Designing a minibinder against an IraD/Gp25-like protein

This site asks a binder to cover exposed hydrophobic side chains while also satisfying the backbone groups and charged residues around them. Burying a nonpolar surface is favorable, but a polar group that loses its water needs a new partner. The target was an IraD/Gp25-like domain-containing protein from Polyangiaceae, and the sequence used may be one domain of it.

Target sequence: MAGASLLTRITHAADPHSTERRTYRDHDLESAILTHLGQMLNTRQGSSLTCPDYGLMEVSEVLHEFPEAIGLVQRSLKNCIQTYEPRLKNVQVRHMRSDSVQSMILEFEITAQIQFPDGRRQALRLGAAVDQSGNVRMT

Starting minibinder, 77 residues: SNDGLIDSLATELINEFRPMSREKREEMAKGFKKNAQILVVKDYGKSEKEAKEITEKIIKRLEKEFPGIDFSKPANQ

Predicted complex (target, then binder):
Amino acid sequence: MAGASLLTRITHAADPHSTERRTYRDHDLESAILTHLGQMLNTRQGSSLTCPDYGLMEVSEVLHEFPEAIGLVQRSLKNCIQTYEPRLKNVQVRHMRSDSVQSMILEFEITAQIQFPDGRRQALRLGAAVDQSGNVRMT
Amino acid sequence: SNDGLIDSLATELINEFRPMSREKREEMAKGFKKNAQILVVKDYGKSEKEAKEITEKIIKRLEKEFPGIDFSKPANQ
Repeated sequence: MAGASLLTRITHAADPHSTERRTYRDHDLESAILTHLGQMLNTRQGSSLTCPDYGLMEVSEVLHEFPEAIGLVQRSLKNCIQTYEPRLKNVQVRHMRSDSVQSMILEFEITAQIQFPDGRRQALRLGAAVDQSGNVRMT
Repeated sequence: SNDGLIDSLATELINEFRPMSREKREEMAKGFKKNAQILVVKDYGKSEKEAKEITEKIIKRLEKEFPGIDFSKPANQ
């Protein structure tokens, strides 16, 4: 998950001689989105004073409700991304079926379109593996 | 509406500022307002008028979360 953080991008935004930002605009946008998704999905809902519904639901509290937990986590992922990552459009989250019923990791596929400022859209596809503690690994 | 963008940017910034010391937050807040307006225009395709409104609302969120930090301070020379 390479790419400049939002604060780093802001810090350099006024530099008229910075070619790093201009050279990597499309790459930087995708990387920034992926970085934000990793941070957001690993933030517990309620941890922000001003945005208490930012982040993923507490997964450890619902895993005892298998298989219903799959749908709850899927909807939390989709709602969070749709609400808090507006540069992504047409977000879909799909549970990836496992041959093992003993898996302790929920795997999801996230598909969306990156909305670039110039009006272009680019397909985005990535994986999210959610473990028992609610930690999310982007793949 | 720009509400979703404002919520997303403010929350991402809050998460970046939160692990910093107060002293580091004050340092990073210098020049933030102007730089954020520029970024909103360039990276999100907003007009300068919209970028000012978006940035003002982001700063209000940051000031609530980090009382006493001035995110409108100009950059040091």

At the start, helices 1 and 3 of the binder made most of the contacts, gathering around the target's Leu6, Leu7 and Ile10. All structures and binding effects were computed from models of the complex, and none was measured. Each candidate was made from the working design, meaning the best one so far, and compared with it. Mutations always refer to the binder.

Candidate 1. R25I replaced an arginine in helix 2 that had no stable contact with the target. Predicted binding was essentially unchanged, and the mutation was not kept. Ile25 found no partner either. The binder shifted, bringing its Arg18 to the target's Ser48 and Cys51 while its Tyr44 left the target's Arg87.

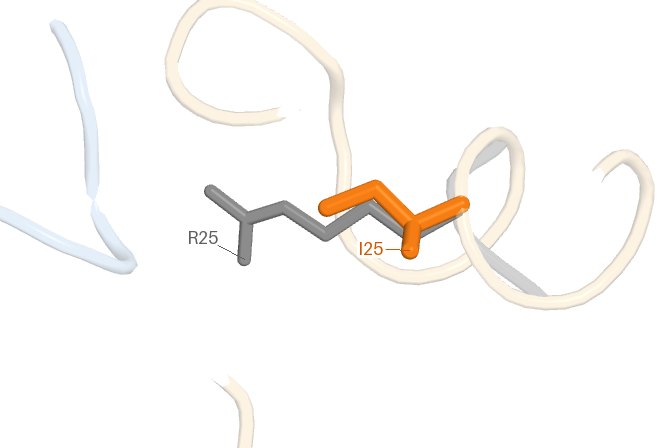
R25I, with the old side chain gray and the new one orange; target residues, blue in other close-ups, are too distant to be drawn. In every panel, a dashed line is a polar contact in that particular model; the text goes by what most predictions agree on, which may be fewer bonds.

Candidate 2. E65W put tryptophan in helix 4, where glutamate had grazed the target's Leu49 and Thr50. Predicted affinity stayed about level, so Glu65 remained. In a shifted pose, Trp65 made a backbone hydrogen bond with the target's Thr50 and lay against its Cys51, Tyr54 and Tyr84. Helix 1 also gained contacts, while binder Tyr44 lost its own. Extra contacts alone were evidently no guarantee of a better prediction.

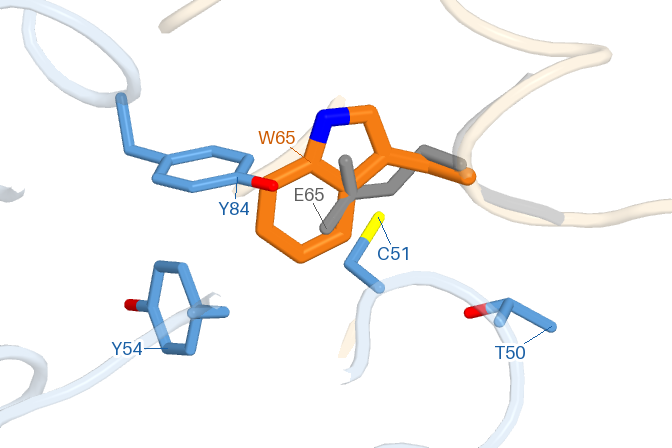
E65W with the target's Thr50, Cys51, Tyr54 and Tyr84.

Candidate 3. F32A removed a ring in helix 3 that had rested on the target's Leu7 and Ile10. This was a poorer predicted binder and was dropped. The model could not place it reliably on the target. Alanine was probably too small to cover that hydrophobic pair, and the ring may also have supported the binder's own fold.

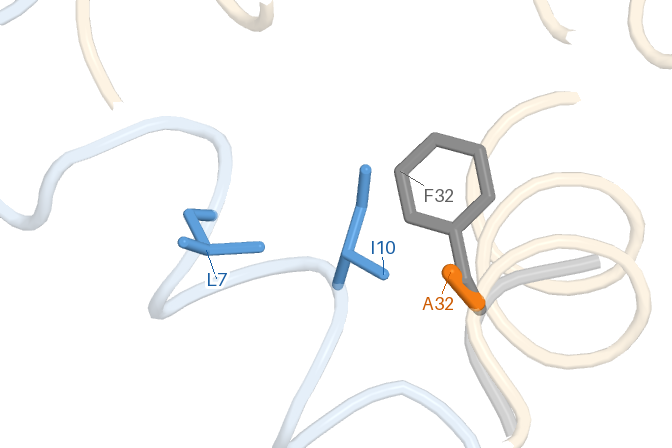
F32A with the target's Leu7 and Ile10.

Candidate 4. D43S changed the helix 3 aspartate that formed a salt bridge with the target's Arg9. The mutation was predicted to be harmless but offered no gain, and Asp43 stayed. Ser43 hydrogen-bonded to the same arginine, suggesting that a neutral polar partner could serve about as well as a charged one.

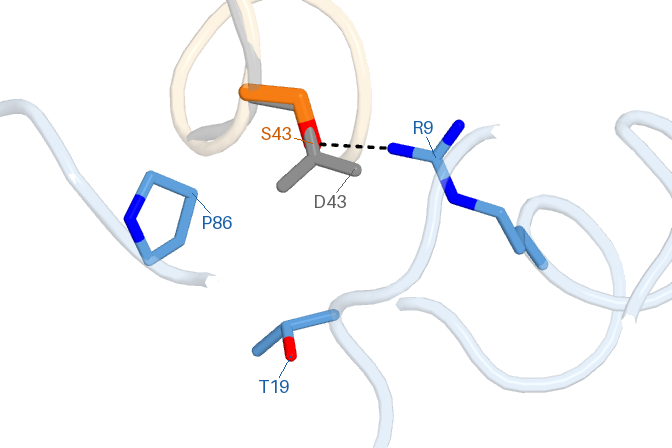
D43S with the target's Arg9, Thr19 and Pro86.

Candidate 5. E65V substituted valine for the glutamate at the fringe of the target's Leu49 and Thr50. By the model, the candidate was about as likely to bind as the working design, which stood. Val65 only brushed the target's Thr50 and Cys51. With glutamate, tryptophan and valine faring alike, this position seemed to contribute little.

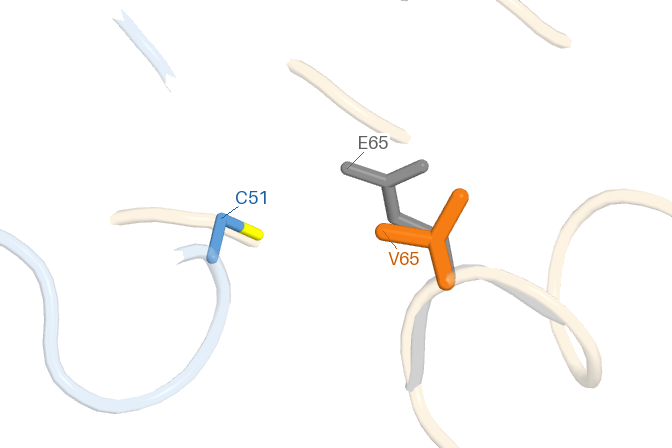
E65V with the target's Cys51.

Candidate 6. L5M exchanged a helix 1 leucine that scarcely reached the target's Pro86. Predicted binding hardly moved, and leucine was retained. The longer, more flexible methionine did settle against Pro86, but that small nonpolar contact apparently added little.

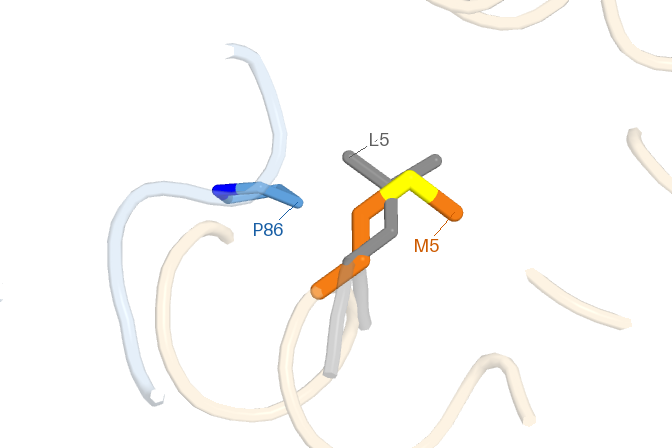
L5M with the target's Pro86.

Candidate 7. F17Y added a hydroxyl to a helix 1 ring lying against the target's Leu7. The change was predicted to be harmless, without benefit, and was not adopted. Tyr17 kept the contact, which probably explains the tolerance. Elsewhere, binder Asp7 reached the target's Cys51, and binder Phe32 lost touch with the target's Leu7.

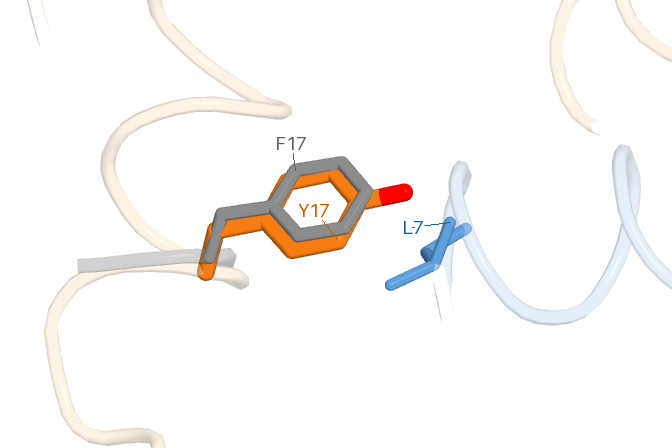
F17Y with the target's Leu7.

Candidate 8. E16W and Y44Q were made together. Glu16, in helix 1, had hydrogen-bonded to the target's Ser5 and to the backbone of its Leu6 and Leu7, while Tyr44, in helix 3, had leaned on the target's Arg87. Predicted binding was reduced, and both mutations were discarded. No dependable bound arrangement emerged. Loss of the glutamate's hydrogen bonds was a plausible cause, though this pair alone could not separate the two effects.

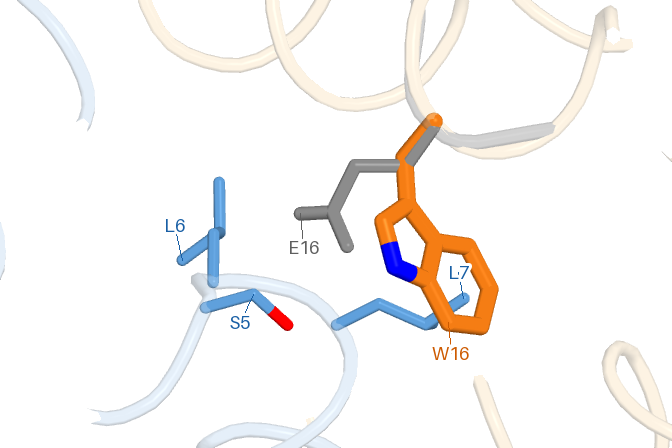
E16W with the target's Ser5, Leu6 and Leu7.

Candidate 9. F32T put threonine in place of the phenylalanine covering the target's Leu7 and Ile10. Predicted affinity was lower, so Phe32 stayed. The binder's placement became uncertain. Like alanine, threonine is much smaller than phenylalanine, which pointed to lost hydrophobic bulk as the shared problem.

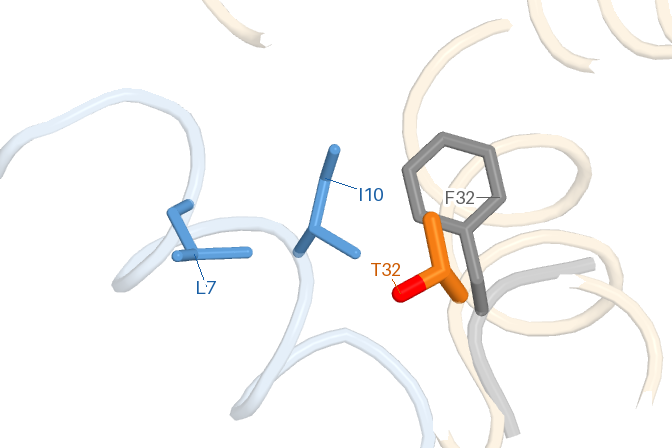
F32T with the target's Leu7 and Ile10.

Candidate 10. E16W, this time alone, replaced the glutamate bonded to the target's Ser5, Leu6 and Leu7. It was predicted to be harmful and was rejected. The model again settled on no clear complex, so this mutation did damage even without Y44Q. A carboxylate can accept hydrogen bonds from the free backbone NH groups at the start of a helix, where these target leucines sit. Tryptophan cannot, and its bulk may have added to the difficulty.

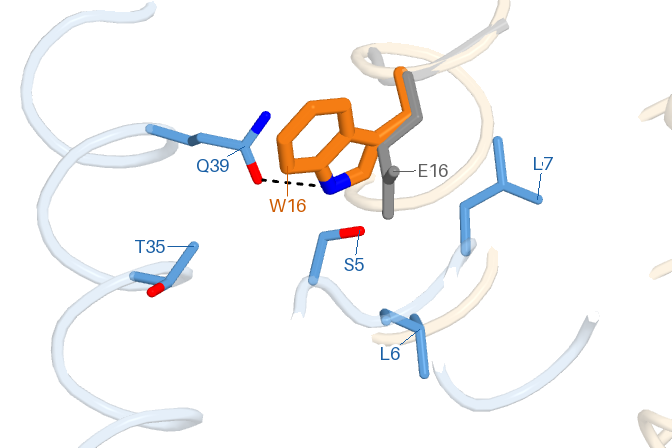
E16W with the target's Ser5, Leu6, Leu7, Thr35 and Gln39.

Candidate 11. S8W replaced a helix 1 serine that had hydrogen-bonded to the backbone of the target's Tyr84 and touched both that residue and Pro86. Predicted affinity was far higher, and this became the working design. The binder shifted, with Trp8 nestling among the target's Leu29, Ile33, Arg87, Phe116 and Pro117 and hydrogen-bonding to the backbone of its Gln115. The indole probably suited this pocket because it combines a broad nonpolar face with an NH donor. Binder Leu5 also gained a backbone-to-backbone hydrogen bond with the target's Pro117, and binder Asp7 a salt bridge with the target's Lys89. At the target's Arg87, binder Thr11 arrived and Tyr44 departed, while binder Glu12 left the target's Leu6.

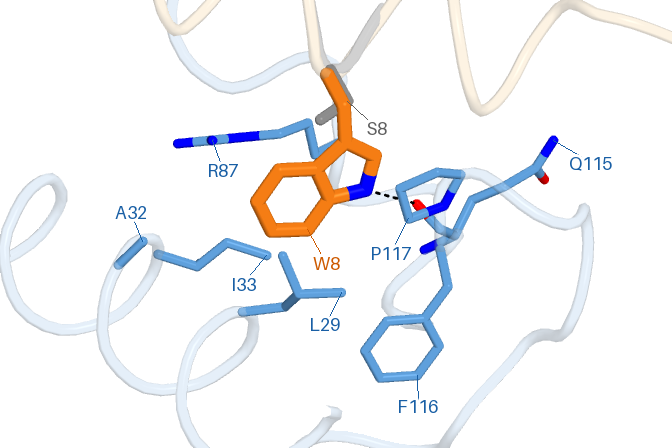
S8W with the target's Leu29, Ala32, Ile33, Arg87, Gln115, Phe116 and Pro117.

Candidate 12. E16V and N35L made two polar residues nonpolar. Glu16 still held the target's Ser5 and the adjoining backbone, while Asn35, in helix 3, touched the target's Ile10 and hydrogen-bonded to the backbone of its Thr11. The candidate was far less likely to bind, by the model, and was set aside. Its contacts could not be assigned with confidence. Neither new side chain can form hydrogen bonds, a likely reason, but the share of each was unknown.

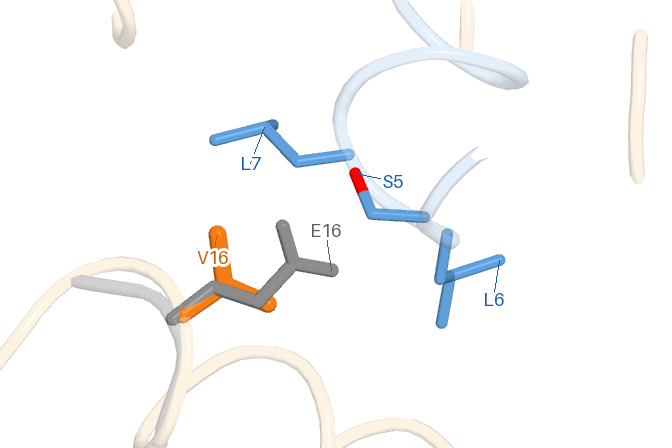
E16V with the target's Ser5, Leu6 and Leu7.

Candidate 13. N35W changed only the asparagine that met the target's Ile10 and Thr11. Predicted binding was greatly reduced, and Asn35 was retained. There was no trustworthy pose to inspect. Tryptophan may have been too large for a spot where a compact amide had reached the target's backbone.

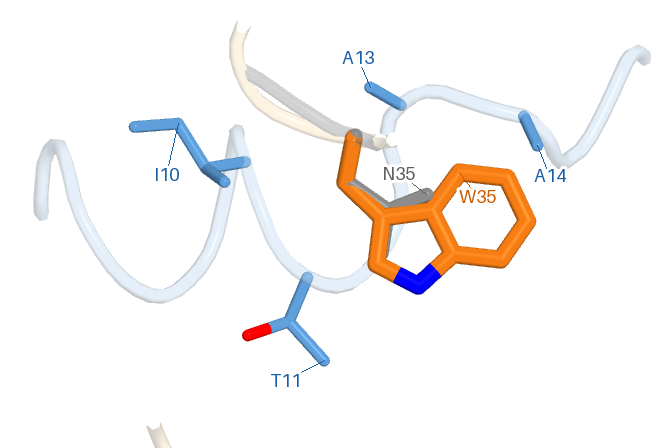
N35W with the target's Ile10, Thr11, Ala13 and Ala14.

Candidate 14. E12R reversed the charge of a helix 1 glutamate that, in the working design, formed a salt bridge with the target's Arg87. The result was a much poorer predicted binder and was not carried forward. Its position on the target was unresolved. Arginine presumably turned an attraction into a repulsion, right beside the pocket holding binder Trp8.

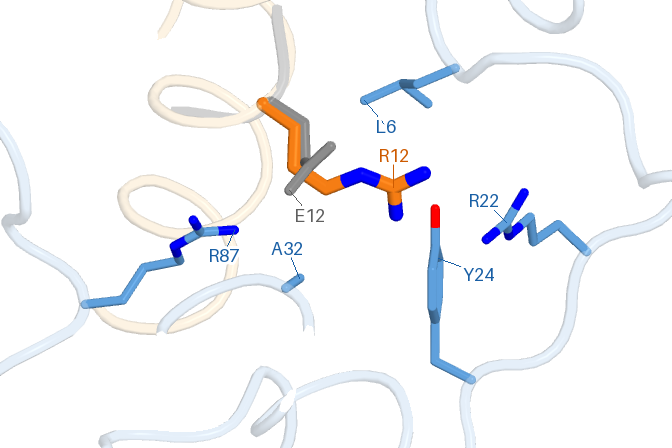
E12R with the target's Leu6, Arg22, Tyr24, Ala32 and Arg87.

Candidate 15. G4P replaced a glycine early in helix 1 that had only skimmed the target's Gln115, Phe116 and Pro117. The mutation was predicted to be helpful and joined S8W in the working design. Pro4 fitted against the target's Gln115, Pro117 and Gly119, although binder Leu5 lost its backbone hydrogen bond and binder Arg18 left the target's Cys51. Proline offers a nonpolar ring where glycine has no side chain, and its rigidity may also have steadied the start of the helix.

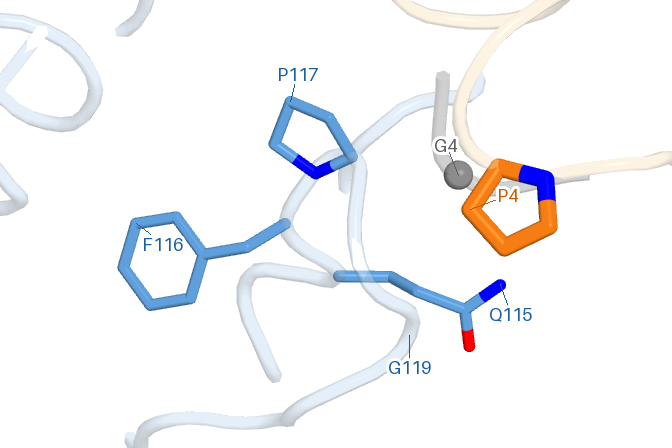
G4P with the target's Gln115, Phe116, Pro117 and Gly119.

Candidate 16. L39F enlarged a helix 3 leucine that sat against the target's Arg9 and Ile10. Predicted affinity was much lower, and leucine stayed. Phe39 kept both contacts and added the target's Leu6, but the binder moved and its Pro4 came away from the target's Gln115, Pro117 and Gly119. The bigger ring seemingly bought local contact at the expense of the fit elsewhere.

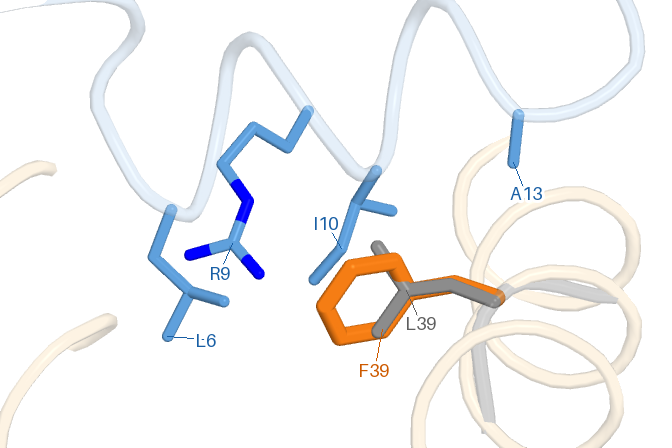
L39F with the target's Leu6, Arg9, Ile10 and Ala13.

Candidate 17. D7L and E56D were introduced together. Asp7, in helix 1, had formed a salt bridge with the target's Lys89, while Glu56, in helix 4, had no lasting target contact. Predicted binding was improved, and both entered the working design. Binder Leu7 lay against the target's Pro86 and Arg87, whereas Asp56 still had no partner. Binder Leu5 regained its backbone bond to the target's Pro117, binder Asn35 bonded to the backbone of the target's Thr11, and Trp8 traded its hydrogen bond to the target's Gln115 for packing. The leucine's nonpolar contact seemed the likelier source of the gain, but neither mutation was tried alone.

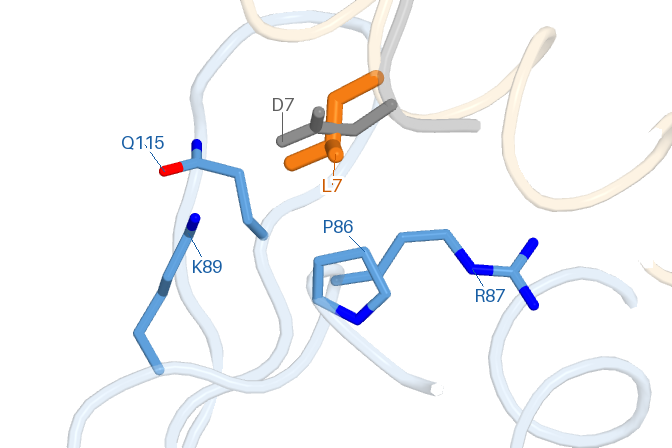
D7L with the target's Pro86, Arg87, Lys89 and Gln115.

The best design overall was candidate 17, carrying G4P, D7L, S8W and E56D. It was a far better predicted binder than the starting design, and its interface was modelled with confidence.

Final sequence: SNDPLILWLATELINEFRPMSREKREEMAKGFKKNAQILVVKDYGKSEKEAKEITDKIIKRLEKEFPGIDFSKPANQ

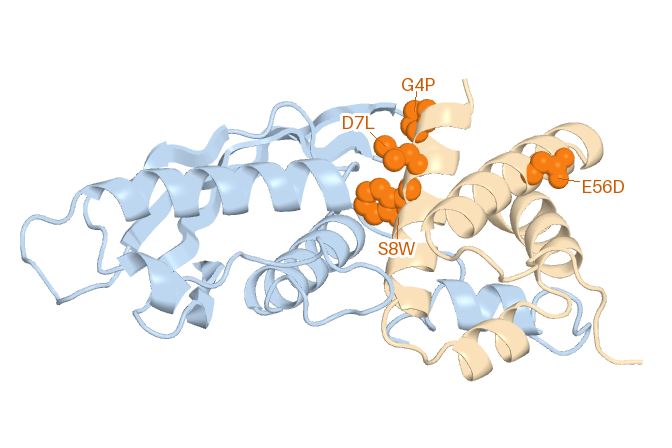
The whole final complex, with the target pale blue, the binder pale orange and the side chains that differ from the start as orange spheres.

The predictions favored a binder that held two hydrophobic areas of the target at once. For the pocket formed by the target's Leu29, Ile33, Phe116 and Pro117, they favored tryptophan at binder position 8, supported by proline at 4 and probably leucine at 7. For the patch around the target's Leu6, Leu7 and Ile10, they favored a large hydrophobic residue such as phenylalanine at binder position 32 and leucine at 39, with either phenylalanine or tyrosine at 17.

Around these areas, the predictions favored well-matched polar groups on the binder: glutamate at 16 for the start of the target's helix, glutamate at 12 for its Arg87, and a compact asparagine at 35 for its Thr11 backbone. Aspartate or serine served at 43, and the changes tried at 5, 25 and 65 mattered little in the starting design. By the model, the things to avoid were a small side chain at 32, a positive charge at 12, phenylalanine at 39, and bulky or nonpolar replacements for the hydrogen-bonding pair at 16 and 35.